User: The target is the putative HTH-type transcriptional regulator YybR from Hyphomicrobiales: MHPDHLPEDCRPISNLLSRIGDKWTILVMRVLEQGEPIRFKELHRAIGGISQRMLTVTLRHLERDGLVIRTVYPTIPPRVEYELSERGLGLQQAMVPLFEWTKDNARDIYQSQIAFDLAKDKAVT
The starting binder is a nanobody, numbered sequentially along its chain: EVQLVESGGRLVRTGGSLRLSCAASGSTFLIDLMGWFRQAPGKEREVVALIRVDDGKTWHADFVKGRFTISRDNAKNTVYLQMNSLKPEDTAVYYCAAIDLDYEQYYWGQGTQVTVSS

Folding the sequences together gives this model.
């Protein structure tokens, strides 16, 4: 299918795919796929390199999309935990073939980038 | 930063009723829970009631169940504690709290004294 413009009913799908492809979104979902509910500080530590602000935003987007469940326990002391929803786990499983394709093709893609950059440098000279 | 101001504490007799108010101001964006804690002389501060900010779900400590009711006015950003059937053992300083559970950060008001006489 080769449309000139995406139909209006494809914009929600395109917006969702853009959010799912976000680096931090992918990493959060990969940590959570391990199955145990996890606290914010543990998730922050496991990803590494993400700011607390960015983790908060990422988790809020995932919760809004129904991919992550945030559970508040009003115990003593109160706590909060994160886990993938049934929908989130389904999405993570659906992405496995994409991750495997990327793994299988990463070297060739890198070589293509090098070849393109070399050809472009000669064209500029 | 969230700031909390309690009001309504006073002397009441056993069996009486009292309503505490807590007005929140400033940024409440990341606040998960609001609630009431109390501290009697010589005792540790203890949770009385909690309310979840996003949907209003409540929890009450067993020692106040059926007597105290937490509620929230979203439009005024104010949390209330309706206290009925007061007992002398309810005498304490009552503190409003706002809790950011992700960062494990508690914000406290200055406290309001409730004294229940025999």
């Amino acid at each position: 299918m080769h449309p000139d413009h995406l139909p209006e009913d494809c914009r929600p799908i395109s917006n969702l795919l853009s959010r799912i492809g976000d680096k931090w979104t992918i990493l959060v979902m990969r940590v959570l796929e391990q199955g145990e509910p996890i606290r914010f500080k543990e998730l922050h530590r496991a990803i590494g390199g993400i700011s607390q602000r960015m983790l908060t935003v990422t988790l809020r987007h995932l919760e809004r999309d129904g991919l992550v469940i945030r559970t508040v326990y009003p115990t003593i002391p109160p706590r909060v935990e994160y886990e993938l929803s049934e929908r989130g786990l389904g999405l993570q499983q659906a992405m496995v073939p994409l991750f495997e394709w990327t793994k299988d093709n990463a070297r060739d893609i890198y070589q293509s980038q090098i070849a393109f950059d070399l050809a472009k440098d000669k064209a500029v000279t | 930063e969230v700031q909390l101001v309690e009001s309504g504490g006073r002397l009441v007799r056993t069996g009486g009723s009292l309503r505490l108010s807590c007005a929140a101001s400033g940024s409440t964006f990341l606040i998960d829970l609001m609630g009431w804690f109390r501290q009697a002389p010589g005792k540790e501060r203890e949770v009385v009631a909690l309310i979840r900010v996003d949907d209003g779900k409540t929890w009450h400590a067993d020692f106040v169940k059926g007597r105290f009711t937490i509620s929230r006015d979203n439009a005024k950003n104010t949390v209330y504690l309706q206290m009925n059937s007061l007992k002398p053992e309810d005498t304490a300083v009552y503190y409003c709290a706002a809790i950011d559970l992700d960062y494990e950060q508690y914000y406290w008001g200055q406290g309001t004294q409730v004294t229940v006489s025999s």
Where do they meet?

Advisor: The site spans target helices bearing F40, Q52 and R60, strands bearing R70, V72 and Y82, and loops bearing R39 and the nonpolar P74, I76, P77 and P78. All structures here are computed, and every effect on binding is a prediction from the modelled interface, not a measurement.

User: What does Y103→S do in the binder's CDR3?

Advisor: It is predicted to be neutral, so the starting design remains the incumbent. Tyrosine rests against target Q52 and hydrogen-bonds to its backbone and to target T56, whereas serine only grazes Q52. Those bonds apparently contribute little overall.

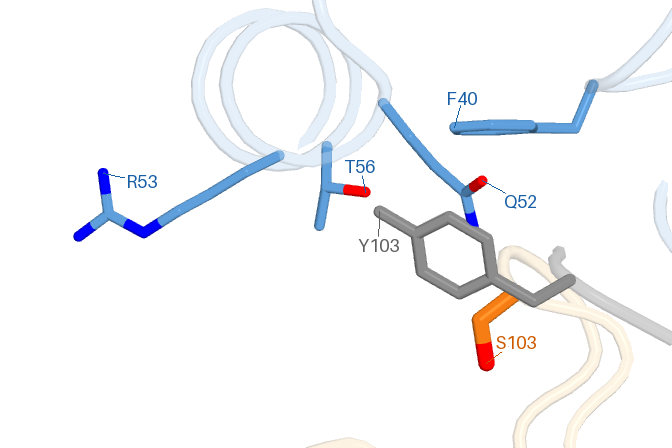
Y103→S, with the old side chain gray, the new one orange, and target F40, Q52, R53 and T56 blue. Here and below, any dashes link polar atoms that lie close in one sampled model; the text follows the consensus of the predictions, so the two can differ.

User: And D32→A in CDR1?

Advisor: This candidate is predicted to weaken binding greatly. Aspartate forms a salt bridge with target R70, and with alanine the binder cannot be placed reliably. That charge pair probably anchors it.

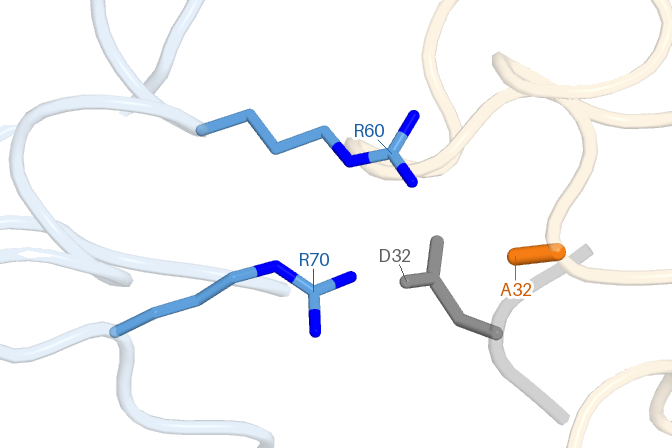
D32→A beside target R60 and R70.

User: What about E104→R in CDR3?

Advisor: The edit is predicted to be deleterious. Glutamate pairs with target R39, while the arginine candidate has no dependable pose. Reversing the charge plausibly turns attraction into repulsion.

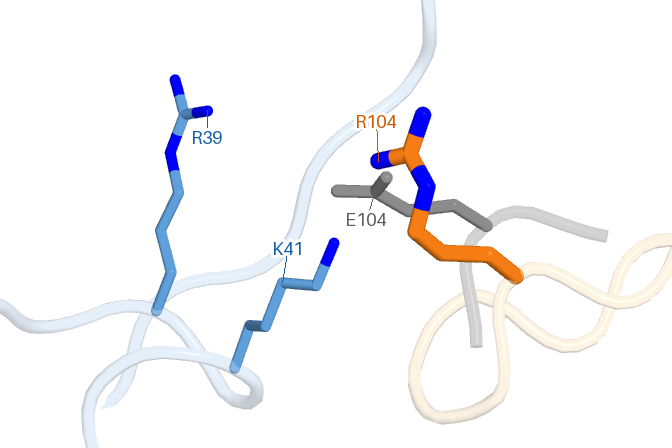
E104→R near target R39 and K41.

User: How does L50→W + L101→D fare?

Advisor: Much weaker binding is predicted, and the docking becomes uncertain. In the incumbent, CDR2's L50 lies against target P74, and CDR3's L101 against target V72, P78, R79 and V80. Extra bulk or a buried charge could disturb this largely nonpolar patch, but the pair does not separate those causes.

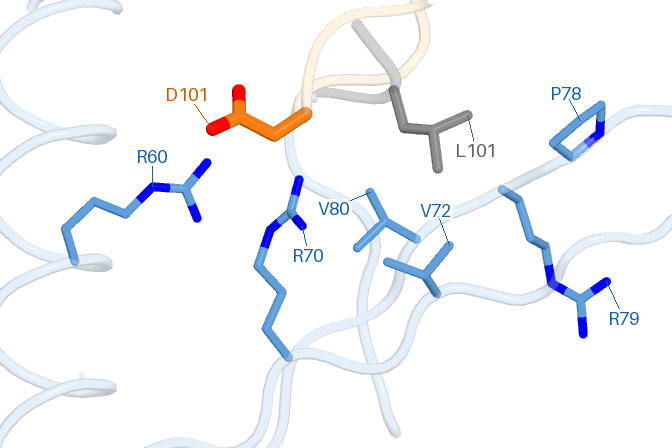
L101→D laid onto the earlier pose, near target V72, P78, R79 and V80.

User: And L30→N + D102→M?

Advisor: Together they are predicted to be strongly deleterious, with no trustworthy pose. CDR1's L30 only brushes target T56, but CDR3's D102 contacts target F40, hydrogen-bonds to Y82 and forms a salt bridge with R70. Methionine cannot supply that polar network, which makes it the likelier cause, though neither edit is isolated.

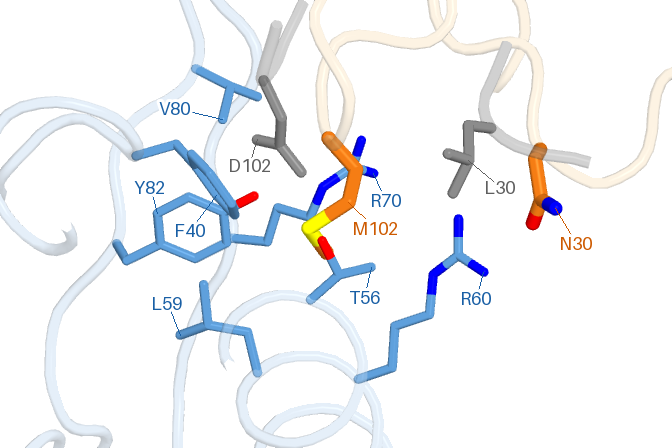
L30→N + D102→M with target F40, T56, R70 and Y82.

User: What happens with L30→G + Y103→L?

Advisor: This pair is predicted to strengthen binding and becomes the incumbent. Glycine gives up the faint touch on target T56, while L103 trades tyrosine's hydrogen bonds for packing against target F40 as well as Q52. Nonpolar contact with the aromatic ring may explain the gain, although glycine could contribute too.

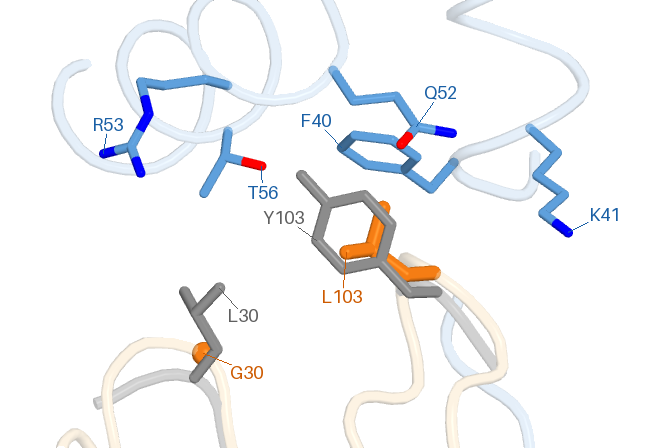
L30→G + Y103→L with target F40, Q52 and T56.

User: On that incumbent, what does L33→F do?

Advisor: It is predicted to weaken binding. CDR1's leucine sits against target V72 and P78, but phenylalanine keeps no lasting contact, even as binder F29 reaches target R53. The ring probably fits this spot poorly.

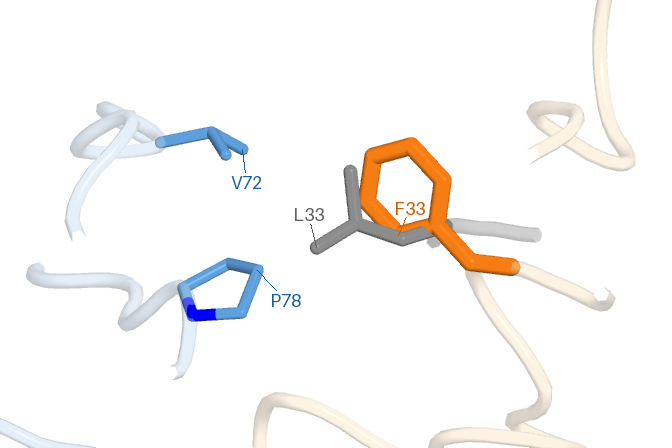
L33→F beside target V72 and P78.

User: And L101→G?

Advisor: That edit is predicted to be beneficial and is carried forward. Leucine's packing against target V72, P78, R79 and V80 shrinks to light touches on P78 and V80. Meanwhile, binder D32 gains contact with target V72, and binder L33 and L50 with target P74. Removing the side chain may let neighbouring loops settle closer.

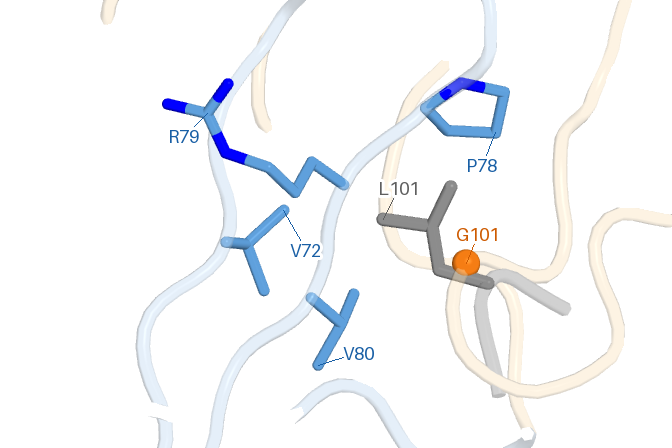
L101→G with target V72, P78, R79 and V80.

User: What about L33→V + Y106→L?

Advisor: The combination is predicted to be deleterious. Binder L33 contacts target V72 and P74, whereas the shorter valine scarcely reaches V72. CDR3's Y106 lies against target I76 and P78, and leucine holds neither contact. Either loss of packing could be responsible.

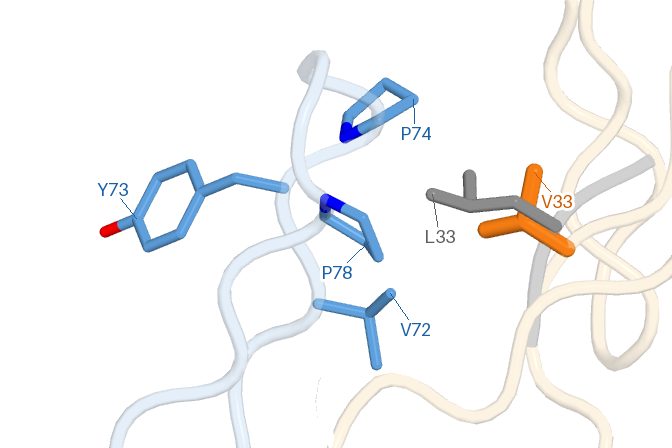
L33→V near target V72, Y73, P74 and P78.

User: How does R52→F in CDR2 compare?

Advisor: Binding is predicted to weaken sharply. Arginine leans on target V72 and hydrogen-bonds to its backbone, while phenylalanine leaves the binder's placement unresolved. The ring's inability to donate such a bond may matter.

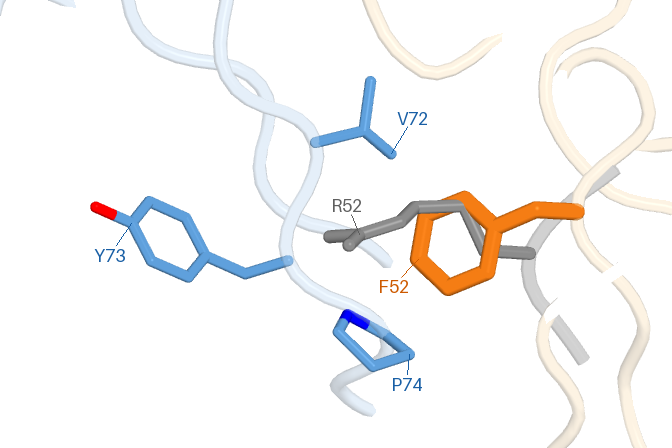
R52→F beside target V72, Y73 and P74.

User: And Y106→M?

Advisor: It is predicted to strengthen binding, giving a new incumbent. Methionine meets target P77 and P78, where tyrosine meets I76 and P78, and the pose shifts. Binder D32 gains a salt bridge with target R60, and framework R45 and V47 gain contacts with target I76 and P74, respectively. Binder F29, D32 and L33 lose their respective packing against target R60, V72 and P74. The flexible side chain may let the binder sit better around the proline-rich loop.

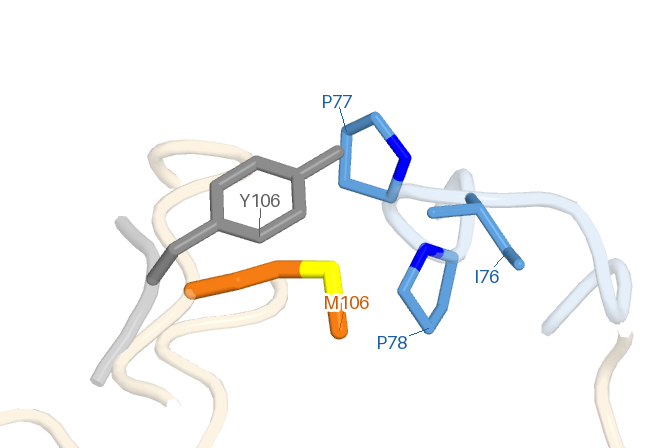
Y106→M with target I76, P77 and P78.

User: What does R52→W + I99→M do?

Advisor: This candidate is predicted to be deleterious. Binder R52 now forms a salt bridge with target E63 and rests against target R70, despite the positive charges of R70 and nearby R60. Tryptophan contacts target R70 and V80, while CDR3 position 99 touches target P78 either way. The pose moves, pairing binder D55 with target R70 and binder K57 with target E63. However, binder D32 loses its bridges to target R60 and R70, and binder V47 leaves target I76, which probably outweighs the gains.

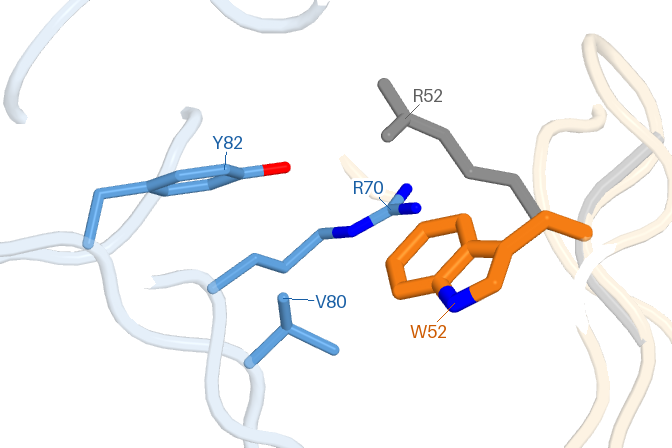
R52→W near target R70, V80 and Y82, with the old binder laid onto the new pose.

User: And G101→L?

Advisor: Restoring leucine is predicted to weaken binding greatly. Glycine just skims target R70, P78 and V80, and with leucine no convincing pose emerges. This suggests that the incumbent's arrangement leaves little room here.

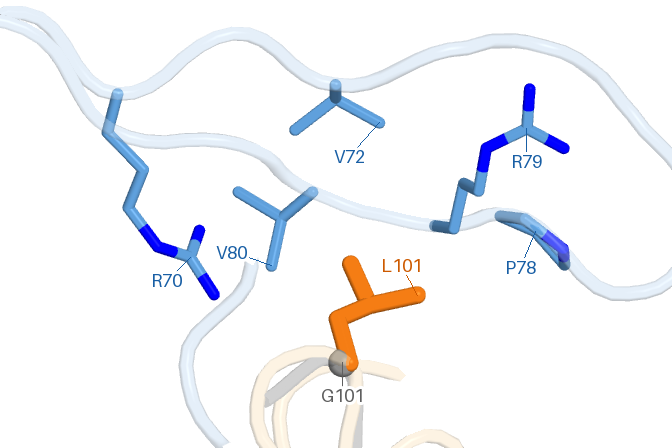
G101→L with target R70, V72, P78 and V80.

User: What about R52→N?

Advisor: A strongly deleterious effect is predicted. Asparagine lacks arginine's bridge to target E63 and packing against target R70, and only grazes target V72. In the shifted pose, binder F29 meets target T56 and binder L33 meets target P78, but binder D32, R45 and V47 lose target R60, I76 and P74, respectively. Arginine's reach and polar tip together seem to help orient the binder.

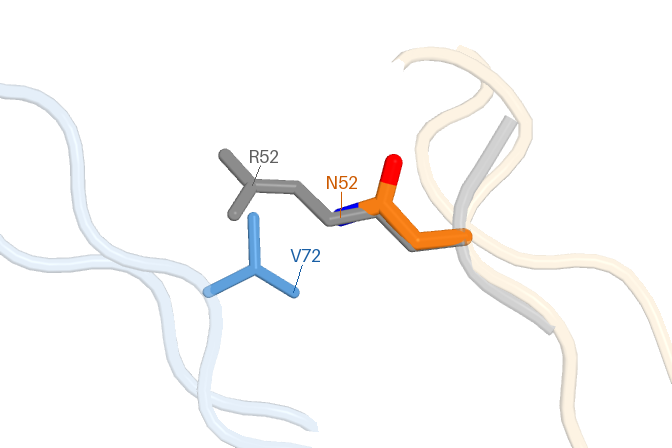
R52→N beside target V72, with the old binder laid onto the new pose.

User: How does E104→T fare?

Advisor: It is predicted to weaken binding severely. Glutamate bridges to target R39 and lies against target P77, whereas the threonine candidate cannot be docked with confidence. Since a neutral replacement also fares poorly, the acidic group itself probably matters.

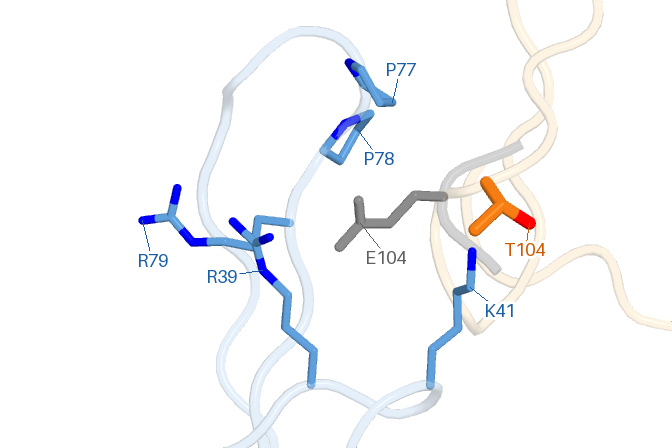
E104→T laid onto the earlier pose, near target R39, K41 and P77.

User: And L50→F + D54→S in CDR2?

Advisor: These edits are predicted to be deleterious, so the incumbent stays. Phenylalanine keeps leucine's contact with target P74 but not P78, and serine drops aspartate's salt bridge with target R60. As the pose shifts, binder D32 gains target V72, and binder L33 and I99 gain target P74, but binder V47 leaves target I76. Binder R52 escapes the like charge of target R60, yet binder D32 loses its bridge to that residue. The lost charge pairs may dominate, though neither edit can be blamed alone.

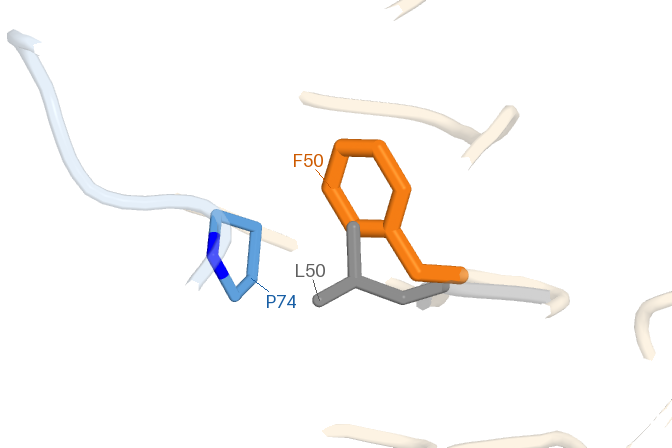
L50→F beside target P74, with the old binder laid onto the new pose.

User: Which design is best overall?

Advisor: The incumbent carrying L30→G + L101→G + Y103→L + Y106→M is predicted to bind far better than the start, with moderate confidence in its modelled interface. Its sequence is: EVQLVESGGRLVRTGGSLRLSCAASGSTFGIDLMGWFRQAPGKEREVVALIRVDDGKTWHADFVKGRFTISRDNAKNTVYLQMNSLKPEDTAVYYCAAIDGDLEQMYWGQGTQVTVSS

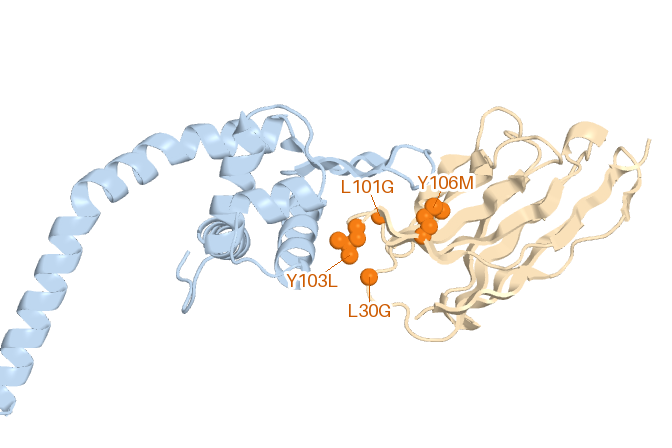
The whole final complex, with the target pale blue, the binder pale orange and side chains that differ from the start as orange spheres.

User: What does this target want from a binder?

Advisor: The predictions favor acidic side chains facing the target's arginines: binder D32 and D102 at R60 and R70, D54 at R60, and E104 at R39. Single edits support D32 and E104, while the case for D54 and D102 rests on contacts and paired edits. They also favor arginine at binder position 52, near target E63.

Around target V72 and the P74 to P78 loop, they favor nonpolar side chains, namely binder L33, L50 and M106, backed by framework contacts. Glycine suits binder position 101, and L103 against target F40 is favored in combination with G30. The predictions argue against removing or reversing the acidic charges, replacing R52, adding bulk at 101, or putting aromatic rings at 33 and possibly 50.